The binder covers a surface of a PqqD family protein from Carboxylicivirga where a strand runs beside a group of helices. Hydrophobic side chains lie along this surface, with several acidic residues around them. The binder is a nanobody, and its three CDR loops all reach the site.

Target sequence: MGKQLYKKQIGFVEKNIGEEMVIVPLVGSVAQMEKVFSLNELGSFIYKNLSNEQSAEALVSLIINEFDIDDKTAMMDLEQFLEKAVNSGIIIEITN

Starting nanobody: EVKLVESGGGLVQPGGSLRLSCAASGGTIGYHTMGWYRQTPGKQRDLVADIFSRGSTNYGDSVKGRFTISRDNTKNTVYLQMNSLKPEDTAVYYCARRKTGFLDFNPPGEYYWGQGTQVTVSS

Every structure and binding effect described here comes from computation, not experiment. Residues are numbered sequentially along each chain, not by an antibody scheme. Each variant is built on the reference, the best design so far, and its substitutions carry forward only if it ranks higher.

## Variant 1: F102P and F105Y

In CDR3, Phe102 rests against the target's Leu42, Gln80 and Phe81, and Phe105 against its Phe37 and Ser88. Computed binding is about level with the reference. Pro102 meets target Asn40 and Leu42, while Tyr105 meets Lys35 and Phe37, so the new contacts may offset those lost.

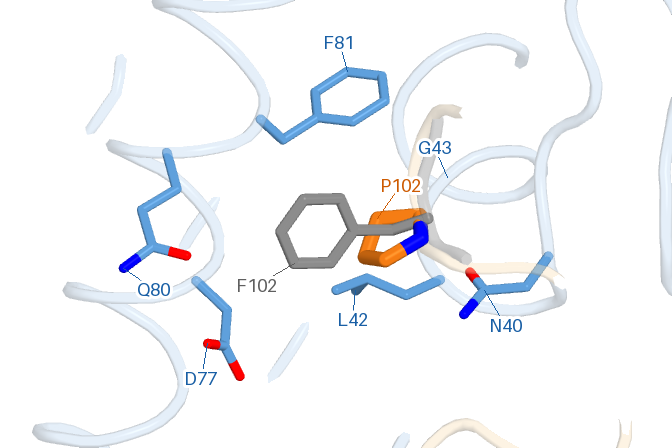
F102P beside target Leu42, Gln80 and Phe81, with the old side chain gray, the new one orange and target residues blue. Here and below, any dashes link polar atoms that lie close in one sampled model; some don't hold up in repeat predictions, and the text doesn't count them.

## Variant 2: S56R and L103Y

Ser56 in CDR2 grazes target Glu19, while Leu103 in CDR3 sits among the target's Phe37, Leu39, Phe81, Lys84, Ala85 and Ile90. The prediction flags this pair as probably looser than the reference. No reliable bound structure emerges, though tyrosine may be too large and polar for that mostly hydrophobic pocket.

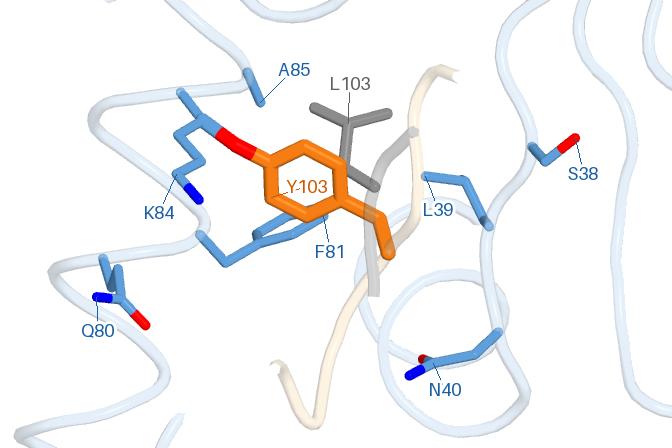
L103Y among target Leu39, Phe81, Lys84 and Ala85.

## Variant 3: S56T

Ser56, with its slight contact to target Glu19, now changes alone. Benchmarked against the reference, the variant ranks about equally for predicted binding. Threonine also just brushes Glu19, which suggests that its extra methyl group has little to engage.

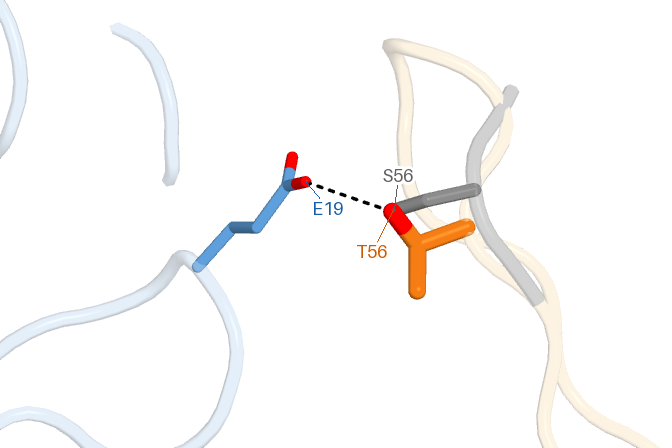
S56T near target Glu19.

## Variant 4: Y31T and D104S

Tyr31 in CDR1 lies against the target's Leu42, Phe67, Ile69 and Asp77, and hydrogen-bonds to that aspartate. Asp104 in CDR3 pairs backbone to backbone with target Ser38. The computed effect on binding is negative, and the binder cannot be placed with confidence. Serine can make the same backbone bond, so the missing ring is the likelier cause, although the pair does not isolate it.

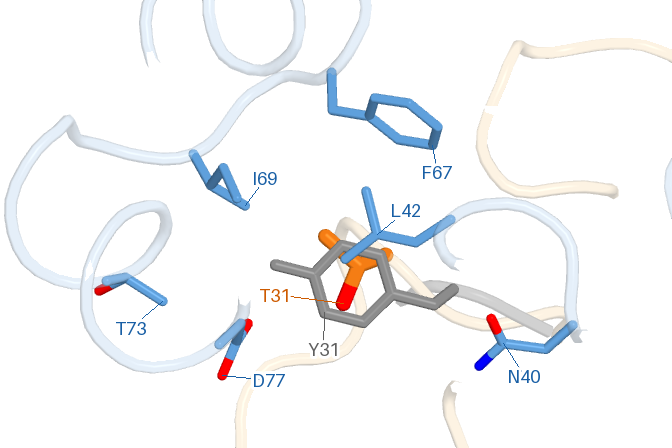
Y31T beside target Leu42, Phe67, Ile69 and Asp77.

## Variant 5: S53R and R54K

In CDR2, Ser53 hydrogen-bonds to target Glu41 through both backbone and side chain. Arg54 forms salt bridges with target Glu19 and Glu66 and leans on Phe67. In the prediction, this variant is probably indistinguishable from the reference. Arg53 now bridges to Glu19 and Glu66, and Lys54 to Glu66. These acids seem to accept positive charge from either binder position.

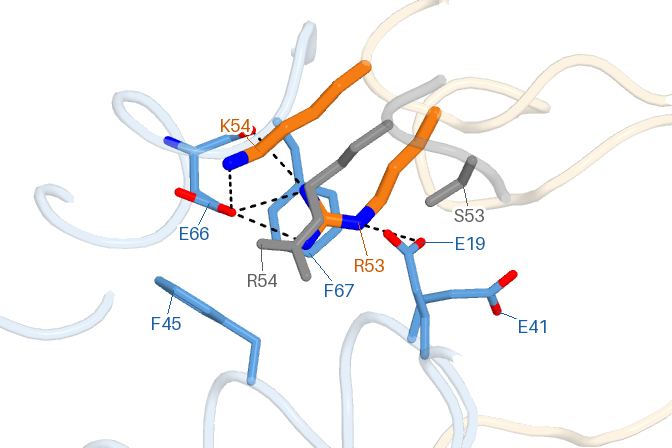
S53R and R54K facing target Glu19, Glu41, Glu66 and Phe67.

## Variant 6: Y31L

Leucine replaces the tyrosine that covers target Leu42, Phe67 and Ile69 and bonds to Asp77. Set against the reference, the variant ranks lower for predicted binding. There is no dependable model of its contacts, but hydrophobicity alone appears insufficient here. Leucine lacks both the flat ring and the hydroxyl that can donate a hydrogen bond to a carboxylate.

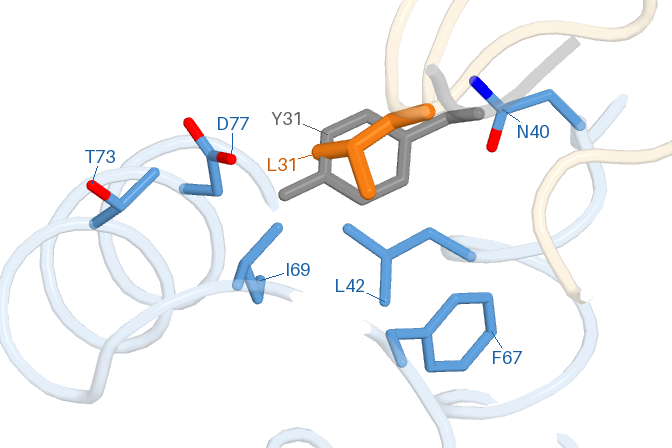
Y31L with target Leu42, Phe67, Ile69 and Asp77.

## Variant 7: S53G and F105E

These substitutions remove the Ser53 hydroxyl that bonds to target Glu41 and the Phe105 ring that touches target Phe37 and Ser88. Computed binding improves, and this variant becomes the reference.

Gly53 keeps the backbone bond to Glu41, and Glu105 still lies against Phe37. The binder's Arg54 gains a salt bridge and a backbone hydrogen bond to Glu41, while its Thr33 and Phe52 lose their contacts with that residue. Glycine may let CDR2 settle differently around the acid, but neither substitution can take the credit alone.

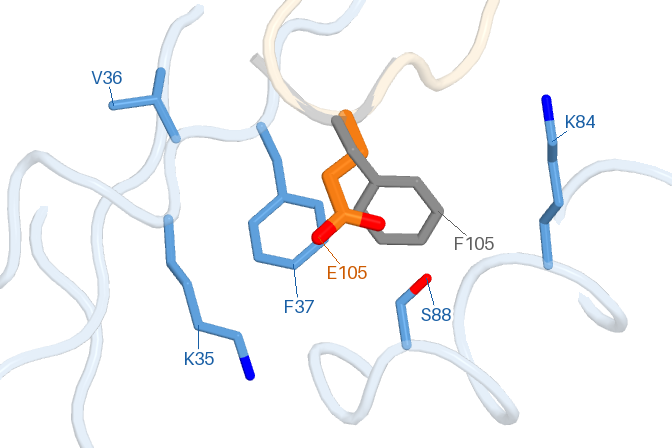
F105E near target Phe37 and Ser88.

## Variant 8: L103Q and D104I

Leu103 fills the pocket around target Phe37, Leu39 and Phe81, and in this reference its backbone also bonds to Lys84. Asp104 pairs with the backbone of target Ser38. The pair is flagged as probably far looser in the prediction, and no trustworthy complex results. Burying a polar amide among hydrophobic residues is a plausible cost, though Ile104 may contribute.

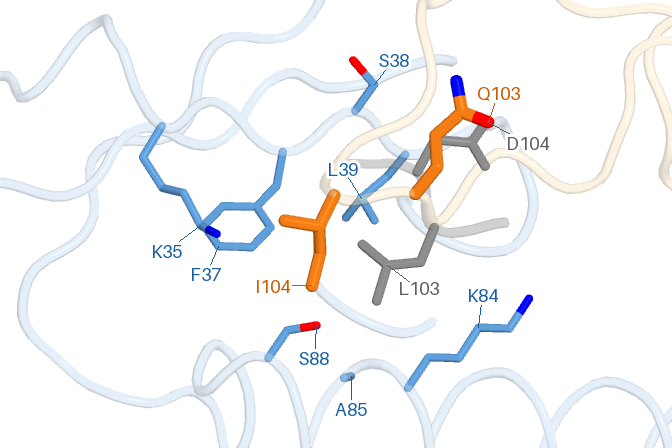
L103Q and D104I beside target Phe37, Ser38, Leu39 and Lys84.

## Variant 9: F52T

Phe52 in CDR2 rests against target Glu19. Compared with the reference, the threonine variant ranks higher for predicted binding and takes its place. Thr52 keeps the Glu19 contact, and the binder's Thr33 recovers its hydrogen bonds to target Glu41 as Arg54 lets go of that residue. A small polar side chain probably suits these acidic surroundings better than a bulky ring.

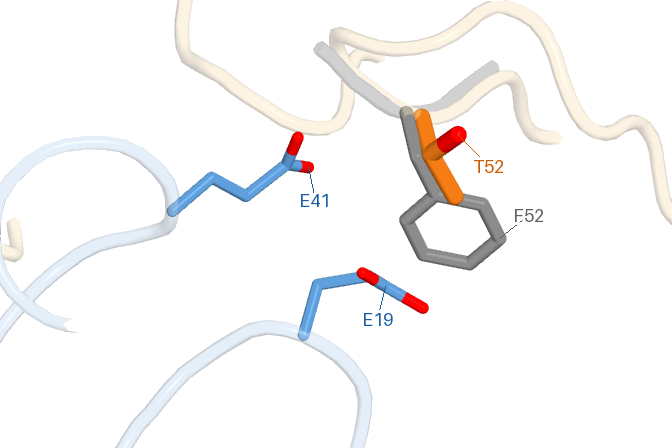
F52T near target Glu19 and Glu41.

## Variant 10: R98L and P107Q

In CDR3, Arg98 forms a salt bridge with target Glu20, and Pro107 lies on target Val36 and Ser38. The computed effect on binding is strongly negative, and the bound arrangement is uncertain. Leucine cannot make the salt bridge and glutamine lacks proline's backbone restraint, so either change could be responsible.

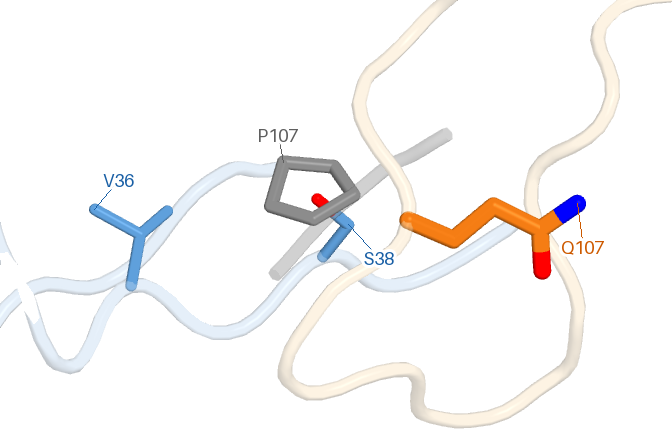
P107Q beside target Val36 and Ser38.

## Variant 11: Y31L

This substitution returns on the current reference, where Tyr31 still contacts target Leu42, Phe67, Ile69 and Asp77. Benchmarked against that design, it ranks far lower for predicted binding, again without a reliable structure. The changes in CDR2 and CDR3 apparently do nothing to relieve the dependence on tyrosine.

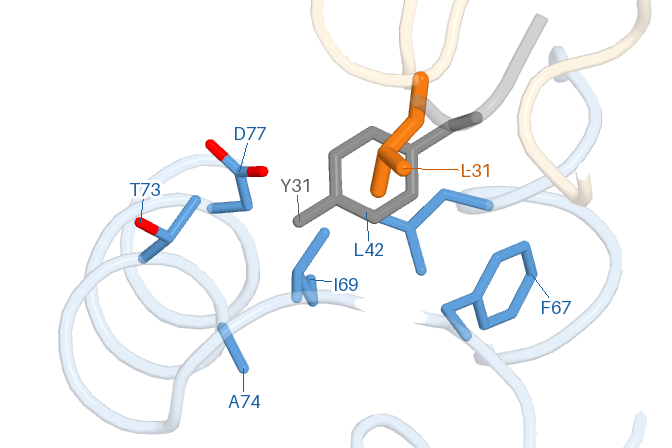
Y31L among target Leu42, Phe67, Ile69, Thr73 and Asp77.

## Variant 12: G30A and N106I

Gly30 in CDR1 only skims target Phe67, and Asn106 in CDR3 now makes just slight contact with target Glu34 and Val36. Predicted binding is flagged as probably much tighter, and both substitutions enter the reference.

Ala30 lightly touches Phe67 and Ile69, Ile106 brushes Val36, and the binder's Tyr31 gains a backbone-to-backbone hydrogen bond with target Glu41. These modest changes do not fully explain so large a gain. Alanine and isoleucine both allow fewer backbone conformations than the residues they replace, so either might steady its loop.

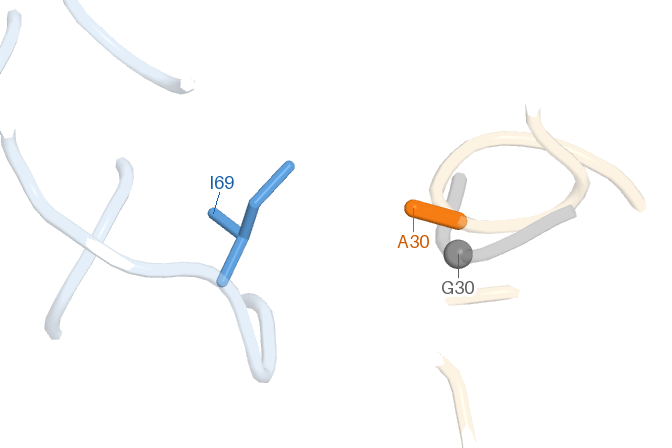
G30A near target Ile69.

## Variant 13: Y31T and P107A

Tyr31 now combines its ring contacts with hydrogen bonds to target Asp77 and Glu41, while Pro107 rests on target Val36. Computed binding falls far below the reference. Thr31 still reaches target Leu42, Phe67 and Ile69 but makes neither hydrogen bond, and Ala107 merely grazes target Ser38. The binder's Arg54 also trades its salt bridge with Glu66 for one with Glu41. Losing tyrosine probably matters, as with Y31L, though the proline change may add to the cost.

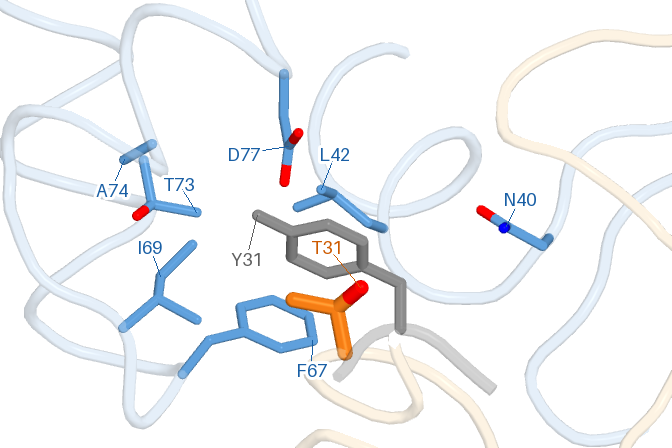
Y31T facing target Leu42, Phe67, Ile69 and Asp77.

## Variant 14: T52F and F102A

Thr52 contacts target Glu19. In this reference, Phe102 makes only glancing contacts, including those with target Asn40, Gln80 and Phe81. The prediction marks the variant as probably looser. Phe52 presses on target Glu19 and Glu41, Ala102 remains in light contact, and the binder's Tyr31 loses its backbone bond to Glu41. Undoing the favorable F52T may account for the decline, so the effect of Ala102 is unresolved.

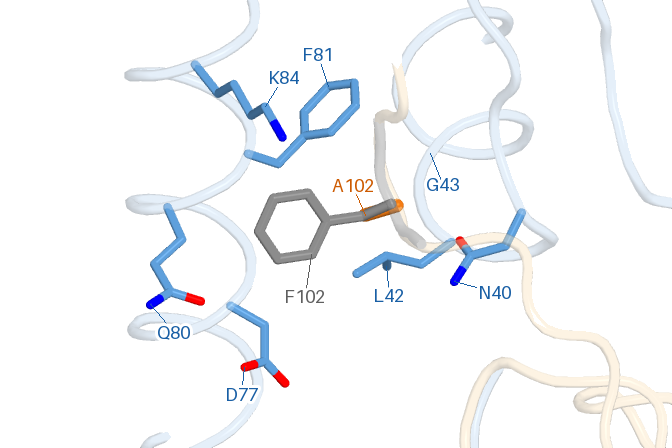
F102A near target Asn40, Leu42, Gln80 and Phe81.

## Variant 15: T100N and L103W

Thr100 in CDR3 hydrogen-bonds to target Glu20 and fits against it and the strand from Ser38 to Asn40. Leu103 occupies its hydrophobic pocket. Set against the reference, this variant ranks far lower for predicted binding.

Asn100 keeps the Glu20 bond and adds one to the backbone of target Leu39. Trp103 gains a bond to target Ser88 but loses Phe81, Ala85 and the backbone bond to Lys84. The large indole may be unable to sit where leucine does, and the new hydrogen bonds do not appear to compensate.

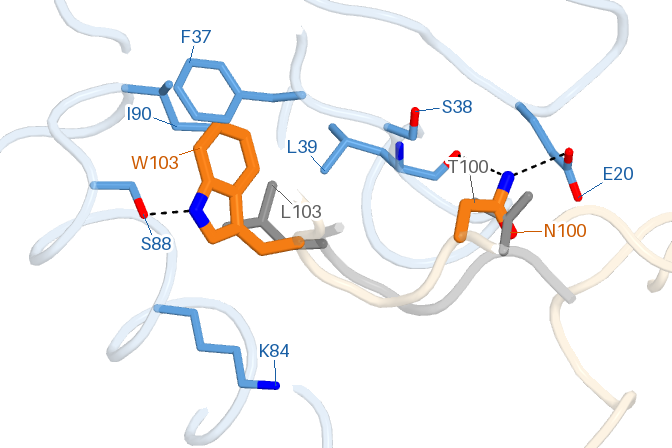
L103W and T100N with target Glu20, Phe37, Leu39 and Ser88.

## Variant 16: T100Q and P108L

Thr100 lies between target Glu20 and the Ser38 to Asn40 strand, while Pro108 in CDR3 scarcely reaches Ser38. The computed effect on binding is strongly negative. Gln100 loses Glu20 and Leu39, although Leu108 finds contacts with target Ile17, Val22 and Ser38. Elsewhere, CDR3 gives up hydrogen bonds to target Lys84 and Ser88 and its packing against Val36, suggesting that one or both larger side chains displace the loop.

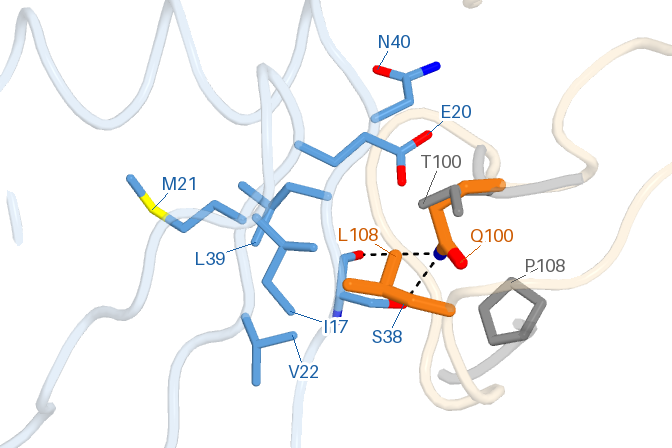
T100Q and P108L near target Ile17, Glu20, Val22, Ser38 and Asn40.

## Variant 17: Y31N and R98H

Tyr31 covers target Leu42, Phe67 and Ile69 and bonds to Asp77 and Glu41, while Arg98 pairs with target Glu20. The prediction flags this variant as probably far looser, with no convincing bound structure. Asparagine lacks the ring, and histidine is shorter than arginine and mostly uncharged at neutral pH, so both sites may suffer.

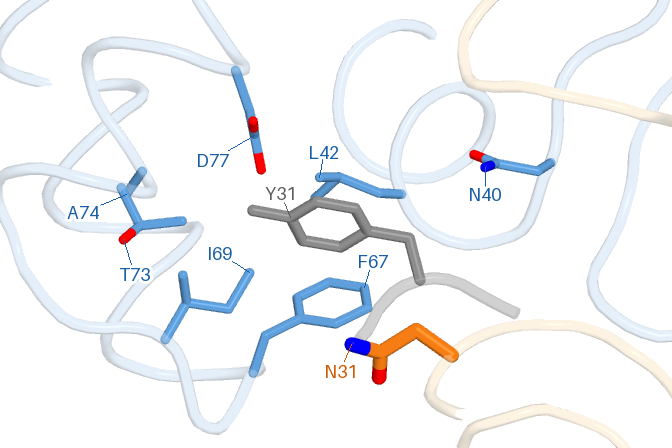
Y31N beside target Leu42, Phe67, Ile69 and Asp77.

## What the target wants

The best design is variant 12, which carries G30A, F52T, S53G, F105E and N106I and is predicted to bind far better than the start.

Its sequence: EVKLVESGGGLVQPGGSLRLSCAASGGTIAYHTMGWYRQTPGKQRDLVADITGRGSTNYGDSVKGRFTISRDNTKNTVYLQMNSLKPEDTAVYYCARRKTGFLDEIPPGEYYWGQGTQVTVSS

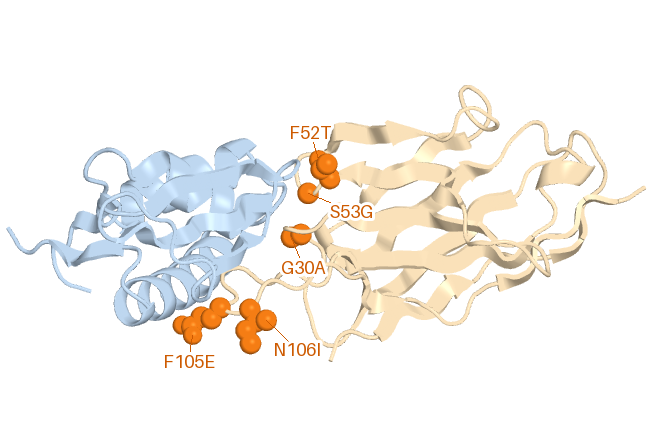
The whole final complex, with the target pale blue, the binder pale orange and the side chains that differ from the start as orange spheres.

The predictions favor two anchors on the binder. Tyrosine at 31 covers the target's Leu42, Phe67 and Ile69 while bonding to Asp77. Leucine at 103 fits the pocket lined by target Phe37, Leu39, Phe81 and Ile90, although its replacements all come paired with other substitutions. CDR3 also follows the target strand, with a compact Thr100 and backbone bonds from Gly101 and Asp104 to target Asn40 and Ser38.

Around the target's acids, the models favor positive charge, with Arg98 facing Glu20 and Arg54 facing Glu19 and Glu66. They prefer threonine to phenylalanine at binder position 52, near the bonds that Thr33 and Gly53 make to target Glu41. Gly53 with Glu105, and Ala30 with Ile106, are supported only as pairs.

The predictions argue most directly against replacing the binder's Tyr31. They also disfavor variants that put a polar or bulky aromatic residue at 103, enlarge the side chain at 100, or remove Arg98 or the prolines at 107 and 108.